Scientist: The binder covers a patch of helix, strands and loops on a putative endonuclease from Bacteroidota. The target sequence is: MYDVYIIESLQVGDWYKGFTEDYEKRFIQHNNGESTFTSTKRPCKLIFVQVFTSKQLALQQEKKLKHCNRKYLQWLIHQRINLLLDV

The starting design, a helical minibinder of 92 residues, is: NNEEERREHANKVEMYKMLFETQEAFIEKARSLGADITRLEELLAEIKGKRDELKAVVEAGEFDKELADELEDEIDELRKSFRAEALRLAQQ

Predicted structure:
Amino acid sequence: MYDVYIIESLQVGDWYKGFTEDYEKRFIQHNNGESTFTSTKRPCKLIFVQVFTSKQLALQQEKKLKHCNRKYLQWLIHQRINLLLDV
Amino acid sequence: NNEEERREHANKVEMYKMLFETQEAFIEKARSLGADITRLEELLAEIKGKRDELKAVVEAGEFDKELADELEDEIDELRKSFRAEALRLAQQ
């Protein structure tokens, strides 16, 4: 399975959009300092996860999310496609 | 070194706890849709137990790296099982 996710820096409020095959492990890696981009912005909060069975569809979605404005993404994280409805 | 590895494991102990909210949110969503969540609840309870064991290992006076690594491997296997069951339920 393929995951498209967004994490938010609790330190500075920045958002990072990513693609992975295991979003839980990737989230841990971000907060453990194992990602150069987010290592100085820890701790981070997981705010969006969308799961796909198709890698192609997941990569297309990641590309789209990286080009979306933050207002649209704020609406998106409250939709049913987000596994983290209560975040 | 050993103390650096202790700190890395301690950070993971806290990160696993942050993930409990995500796993609990999925269980609640699946329950609201009428899914049989028994297996998910059993898996999450096992993950929580292993995380508590890992916490005790990282807080011990002498750090047992091999036991900490083993507990993390067990947690990783349980998380994969949770994810597989969650996706199985989502496809119903």
């Amino acid at each position: 399975m393929y995951d498209v996710y967004i994490i938010e820096s609790l330190q500075v409020g920045d958002w990072y959009k990513g693609f992975t095959e295991d979003y839980e492990k990737r989230f841990i890696q971000h907060n453990n300092g194992e990602s150069t981009f987010t290592s100085t912005k820890r701790p981070c909060k997981l705010i969006f996860v969308q799961v796909f069975t198709s890698k192609q569809l997941a990569l297309q979605q990641e590309k789209k999310l990286k080009h979306c404005n933050r207002k649209y993404l704020q609406w998106l994280i409250h939709q049913r496609i987000n596994l983290l409805l209560d975040v | 070194n050993n103390e650096e590895e202790r700190r890395e494991h301690a950070n993971k102990v806290e990160m696993y706890k942050m993930l409990f909210e995500t796993q609990e949110a999925f269980i609640e969503k699946a329950r609201s849709l009428g899914a049989d969540i028994t297996r998910l609840e059993e898996l999450l309870a096992e993950i929580k137990g292993k995380r508590d064991e890992l916490k005790a290992v990282v807080e011990a006076g002498e750090f047992d790296k091999e036991l900490a690594d083993e507990l993390e491997d067990e947690i990783d296997e349980l998380r994969k099982s949770f994810r597989a069951e969650a996706l199985r339920l989502a496809q119903q």

How do they meet?

Colleague: All structures and outcomes here are computed, with no measurement behind them. The binder's first helix lies across target Tyr23, Glu24, Phe27 and Ile28 and reaches the target loop at Leu83 to Leu85. From its third helix, Arg79 forms salt bridges with target Asp22 and Glu24, Arg83 pairs with target Asp3, and Leu87 rests against target Met1.

Scientist: Does p.Lys29Glu with p.Arg83Lys leave binding unchanged?

Colleague: No, predicted binding goes down. Binder Lys29, which lies against target Leu85, has its charge reversed, while the partner of target Asp3 stays positive but changes shape. The candidate has no reliable placement on the target, so its contacts cannot tell us which change is responsible.

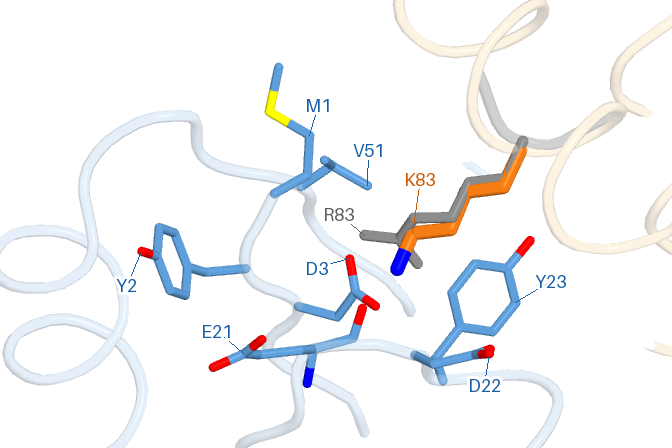
The p.Arg83Lys change laid onto the earlier pose, with the old side chain gray, the new one orange, and target residues including Asp3, Glu21 and Tyr23 blue. These views use one predicted model apiece and draw its polar contacts as dashes; the text counts only contacts that most of the models share.

Scientist: I only have budget for candidates that improve binding. Does p.Thr22His with p.Leu87Ala qualify?

Colleague: It doesn't; predicted binding falls. Binder Thr22 sits against target Tyr23 and Leu84, where histidine needs more room, and alanine has less reach toward target Met1. Either could matter, but the new arrangement is uncertain.

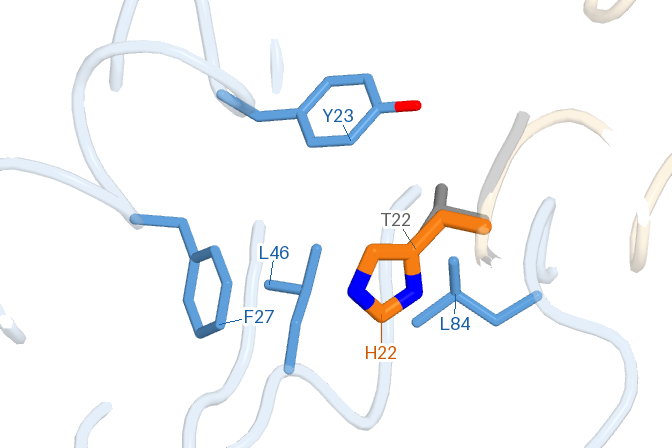
The p.Thr22His change with target Tyr23, Phe27, Leu46 and Leu84.

Scientist: Would swapping the working design for the p.Thr22Glu candidate improve our hit?

Colleague: No, it's a predicted setback, with no dependable bound structure. Glutamate brings extra length and a charge beside target Tyr23 and Leu84. I infer that this largely hydrophobic spot prefers something compact and uncharged, which also fits the histidine result.

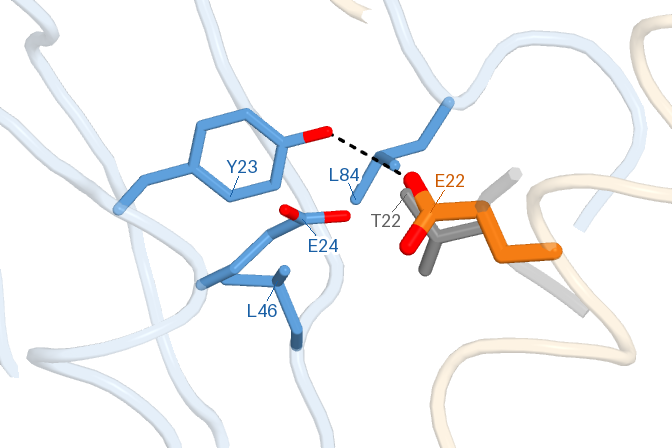
The p.Thr22Glu change with target Tyr23, Glu24, Leu46 and Leu84.

Scientist: What would you expect p.Asn11Glu to do to binding strength, if anything?

Colleague: Probably weaken it, according to the prediction. Binder Asn11, on the first helix, only grazes target Asn32, yet with glutamate the binder cannot be placed with confidence. So faint a contact doesn't explain the loss.

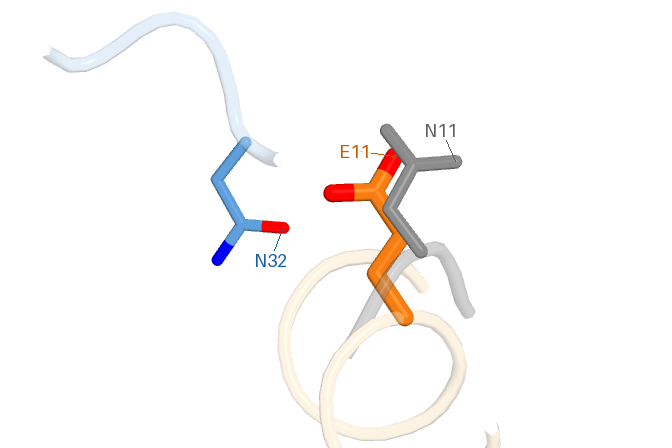
The p.Asn11Glu change beside target Asn32.

Scientist: With p.Leu87Ala alone, does the binder become less sticky toward the target?

Colleague: Yes, it is predicted to be less sticky, and its position becomes uncertain. Leucine offers a hydrophobic surface to target Met1. Trimming it to a methyl group probably removes support for this end of the third helix.

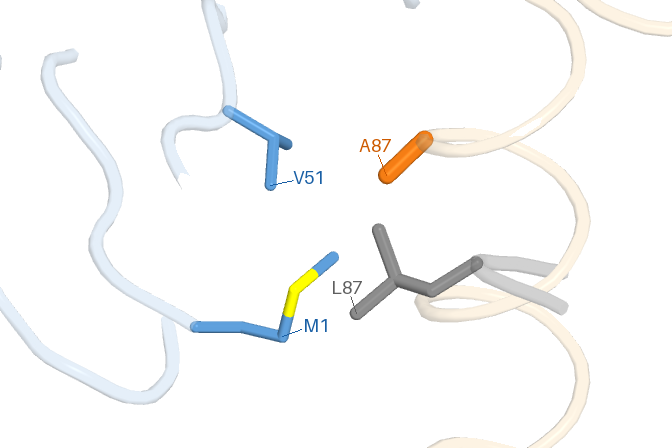
The p.Leu87Ala change with target Met1 and Val51.

Scientist: What is your verdict on p.Arg83Asp: a help, a hindrance, or neither?

Colleague: A hindrance to predicted binding. The arginine that pairs with target Asp3 becomes an acid itself. Repulsion is a reasonable inference, though there is no trustworthy structure to show it.

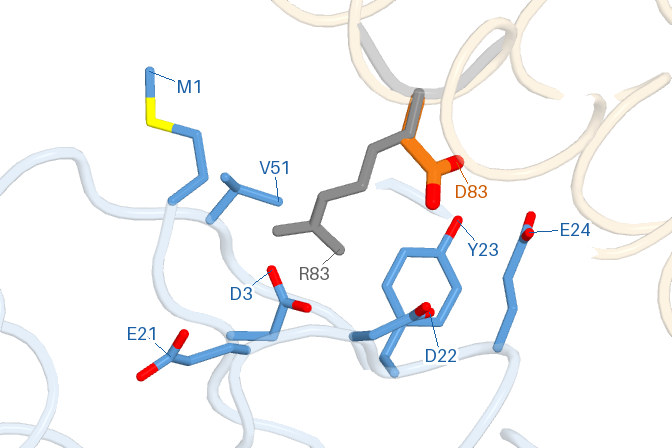
The p.Arg83Asp change laid onto the earlier pose, near target Asp3, Glu21, Asp22 and Glu24.

Scientist: Does p.Arg83Lys by itself leave binding unchanged?

Colleague: No, modelled binding drops, and no clear docking emerges. Positive charge alone evidently cannot stand in for arginine opposite target Asp3 in this design. Lysine's single amino group may fit the site less well than arginine's broad, flat tip.

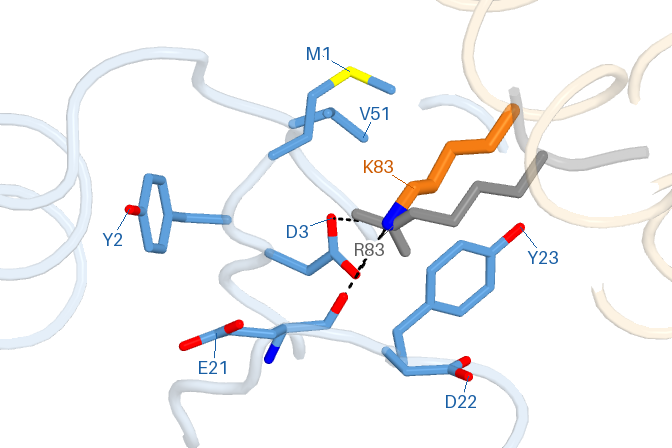
The p.Arg83Lys change with target Met1, Asp3, Glu21 and Tyr23.

Scientist: Does p.Met15Thr earn a place in a budget reserved for better binders?

Colleague: It does; predicted binding goes up, and this becomes the working design. On the first helix, methionine touches target Ile28 and Asn31; threonine keeps both and adds Phe27. Elsewhere, binder Met18, Lys29 and Arg79 pick up target Lys45, Val87 and Ile28 respectively, while binder Thr22 leaves target Tyr23. The shorter side chain may let the helices settle together differently.

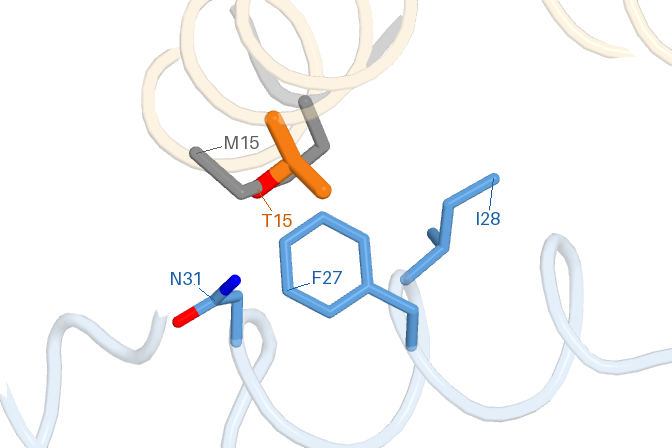
The p.Met15Thr change with target Phe27, Ile28 and Asn31.

Scientist: Would adding p.Lys29Leu and p.Arg79Ser improve our hit?

Colleague: No, the prediction is a setback. Binder residue 29 trades target Asp86 and Val87 for Leu84. Serine at 79 gives up the salt bridges to target Asp22 and Glu24 and the contact with Ile28, and scarcely reaches Glu24. The binder shifts, bringing its Thr22 against target Tyr23 and Leu46. Lost coverage at 79 may matter, but the two changes aren't separated.

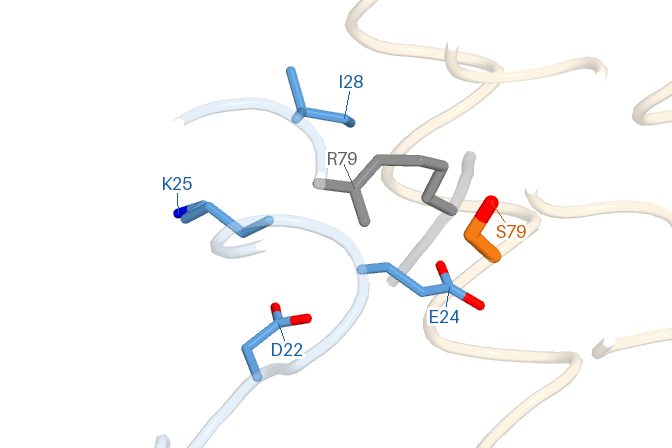
The p.Arg79Ser change with target Asp22, Glu24, Lys25 and Ile28.

Scientist: What should p.Phe26Met together with p.Leu87Tyr do to binding strength?

Colleague: The prediction is that they strengthen it, and both join the working design. Binder Phe26, by now touching target Val87, gives way to a flexible methionine that nestles among target Tyr23, Leu83 and Leu84. Tyrosine at 87 keeps target Met1 and extends to Val51 and Thr53.

Binder Ala25 also gains contact with target Leu84 and a backbone-to-backbone hydrogen bond with Leu85, although some contacts earlier in the first helix disappear. Both new side chains plausibly fit their hydrophobic patches better, but neither can take sole credit.

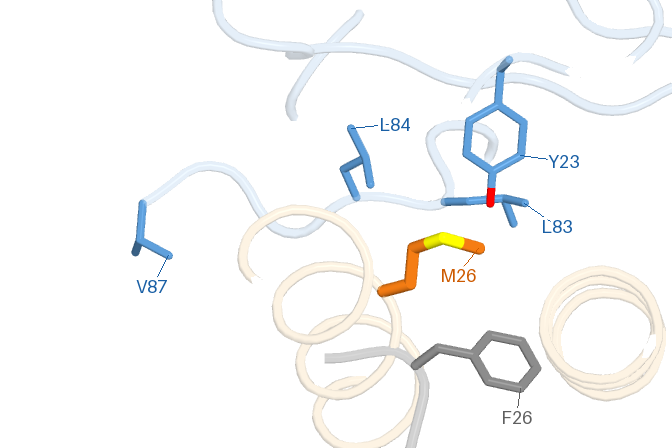
The p.Phe26Met change with target Tyr23, Leu83, Leu84 and Val87.

Scientist: With p.Thr15Phe and p.Ala90Tyr, does the binder become less sticky?

Colleague: Yes, far less sticky in the prediction. Binder Thr15 lies against target Ile28, and Ala90, on the third helix, just brushes target Arg80 and Leu83. With large rings at both positions, no convincing complex forms. Crowding at either is possible.

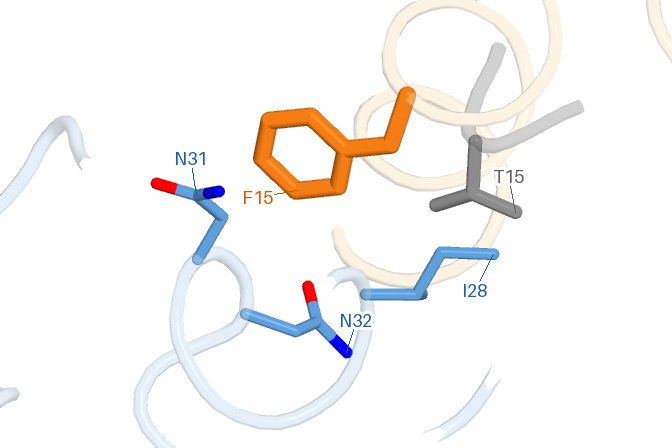
The p.Thr15Phe change with target Ile28, Asn31 and Asn32.

Scientist: Is p.Gln23Tyr a help, a hindrance, or neither?

Colleague: A large hindrance to computed binding. Locally it looks harmless: tyrosine keeps glutamine's hydrogen bond to target Glu24 and leans against that residue too. But binder Met18 loses target Asn31, and binder Ala25 loses both target Leu84 and the backbone bond to Leu85. Accommodating the ring seems to cost contacts in both directions along the first helix.

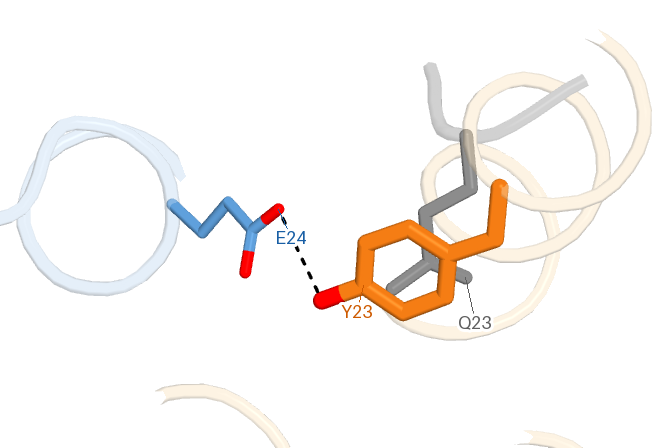
The p.Gln23Tyr change beside target Glu24.

Scientist: Does p.Arg83Phe leave binding unchanged?

Colleague: No, predicted binding falls sharply. In the working design, Arg83 pairs with target Asp3, hydrogen-bonds to the backbone of Glu21 and lies against Tyr23. Phenylalanine can make neither polar link, and its rigid ring may be too bulky here. That remains an inference, since the candidate's placement is unresolved.

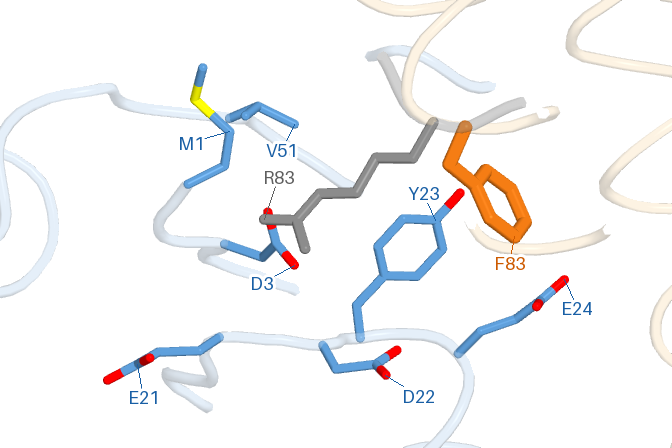
The p.Arg83Phe change with target Asp3, Glu21, Tyr23 and Val51.

Scientist: If I pay only for improved binding, does p.Leu33Gln with p.Tyr87Leu qualify?

Colleague: It doesn't; expected binding goes down. Leu33, on the binder's first helix, touches target Arg80, whereas glutamine finds no lasting partner. Leucine at 87 retains target Met1 but gives up Val51 and Thr53, and binder Ala25 loses its hold on the target loop. This fits a useful role for tyrosine without isolating it.

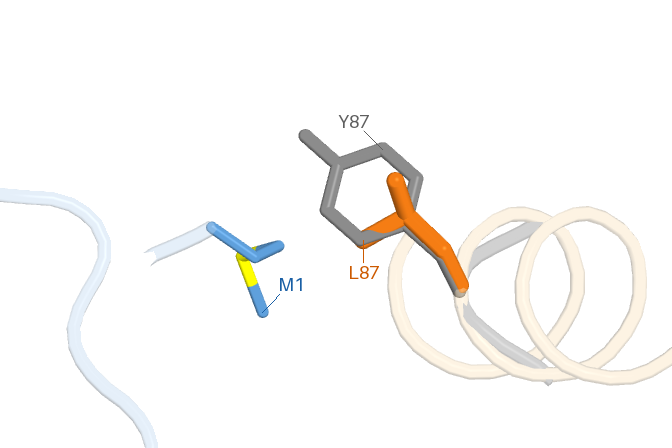
The p.Tyr87Leu change beside target Met1, with the old binder laid onto the new pose.

Scientist: Would swapping to the candidate with p.Glu28Leu and p.Arg83Asn improve our hit?

Colleague: No, it's predicted to be a lateral move, so the working design stays. Either side chain at binder position 28 touches target Leu85. Asparagine at 83 loses the links to target Asp3 and Glu21, but stays against Tyr23 and hydrogen-bonds to Tyr23 and Glu24, which may compensate.

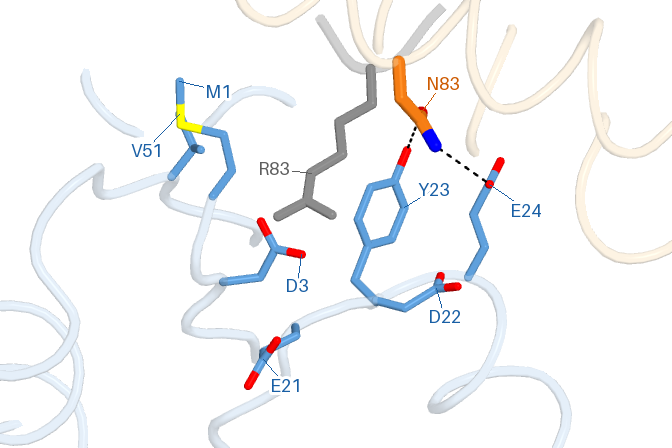
The p.Arg83Asn change with target Asp3, Glu21, Tyr23 and Glu24.

Scientist: What would you expect from p.Phe20Ile with p.Lys55Glu?

Colleague: Probably nothing; predicted binding is about level, and neither is kept. These positions, on the binder's first and second helices, have no persistent target contact before or after. Other contacts reshuffle, and binder Ala25 loses its backbone bond to target Leu85, so losing that bond need not be costly by itself.

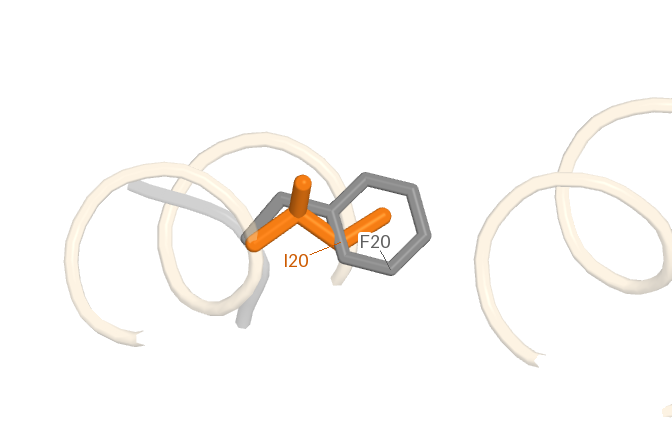
The p.Phe20Ile change, with no target residue close enough to be drawn.

Scientist: Does p.Arg83Val make the binder less sticky?

Colleague: No, it is about equally sticky as modelled, and Arg83 stays. Valine drops the polar links to target Asp3 and Glu21 but still touches Tyr23. The salt bridge therefore looks dispensable in this working design, suggesting that phenylalanine's problem is its shape. The lysine and aspartate losses come from the starting design, which may be less forgiving.

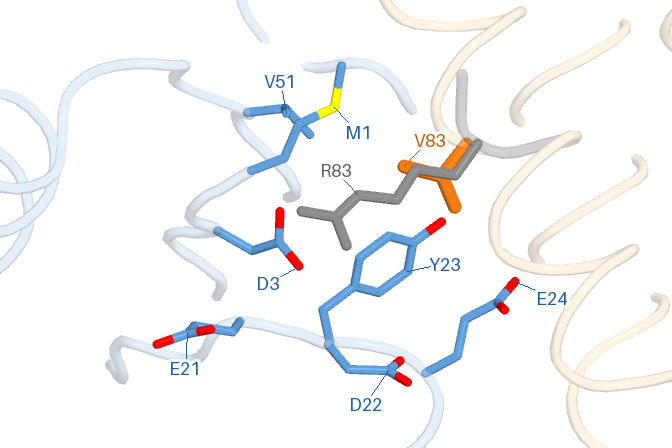
The p.Arg83Val change with target Asp3, Glu21, Tyr23 and Val51.

Scientist: What is your verdict on p.Arg79Tyr: help, hindrance, or neither?

Colleague: A large help to predicted binding, and it is carried forward. Tyrosine surrenders the salt bridges to target Asp22 and Glu24 while remaining against Glu24. Binder Gln23 switches its hydrogen bond from target Glu24 to Tyr23, and binder Met26 reaches target Val49. Against that, binder Leu19 loses target Ile28, and binder Asp76 approaches the like charge of target Glu24.

Exposed salt bridges often contribute little because water competes for the charges. The ring may preserve coverage that serine cannot while letting the first helix seat better, though the contacts don't fully explain so large a gain.

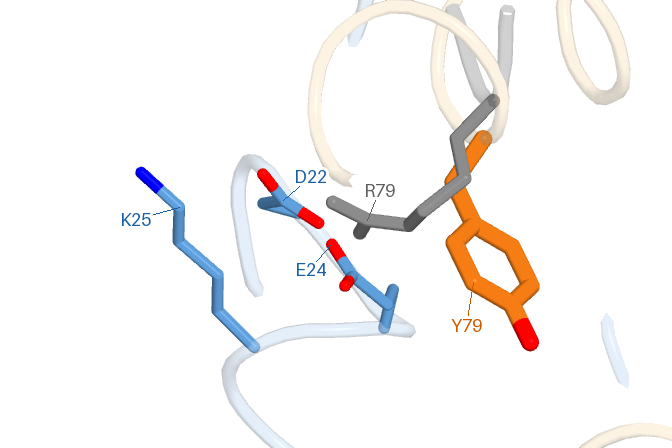
The p.Arg79Tyr change with target Asp22, Glu24 and Lys25.

Scientist: Which design comes out best overall?

Colleague: The one carrying p.Met15Thr, p.Phe26Met, p.Arg79Tyr and p.Leu87Tyr. It has a confidently modelled interface and is predicted to bind far better than the start. Its sequence is: NNEEERREHANKVETYKMLFETQEAMIEKARSLGADITRLEELLAEIKGKRDELKAVVEAGEFDKELADELEDEIDELYKSFRAEAYRLAQQ

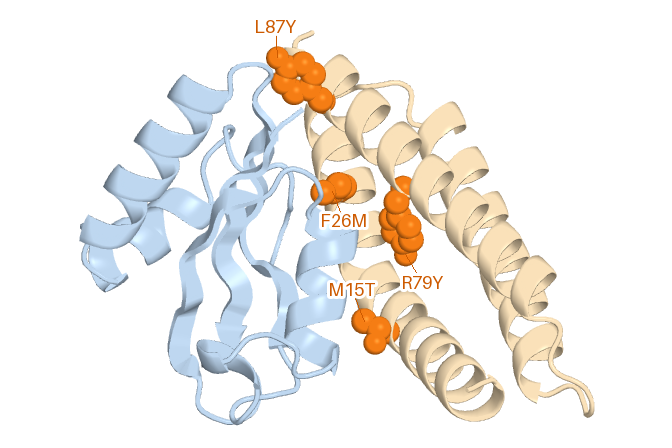
The whole final complex, with the target pale blue, the binder pale orange, and side chains that differ from the start as orange spheres.

Scientist: What does this target want from a binder?

Colleague: The predictions favor a first helix that fits closely along the target's helix and adjoining hydrophobic surface. A small Thr15, with Tyr16, Met18 and Leu19, covers the area around target Phe27 and Ile28. Compact, uncharged Thr22 meets target Leu46 and Leu84, polar Gln23 bonds to target Tyr23, and flexible Met26 fits among target Tyr23, Val49, Leu83 and Leu84. Binder Ala25, Lys29 and Leu33 hold the target loop through packing and hydrogen bonds to its backbone.

On the third helix, they favor tyrosine at 79 against target Glu24, and tyrosine at 87 across target Met1, Val51 and Thr53, though the latter shares its credit with Met26. Position 83 lies against target Tyr23 and accepts arginine or, in the improved interface, valine, and apparently asparagine.

They disfavor glutamate at binder positions 11 and 22, tyrosine at 23, alanine at 87, and aspartate, lysine or phenylalanine at 83. Large rings at 15 and 90 fare badly together. Even beside this target's acidic residues, the predictions appear to favor a well-fitting shape over keeping every salt bridge.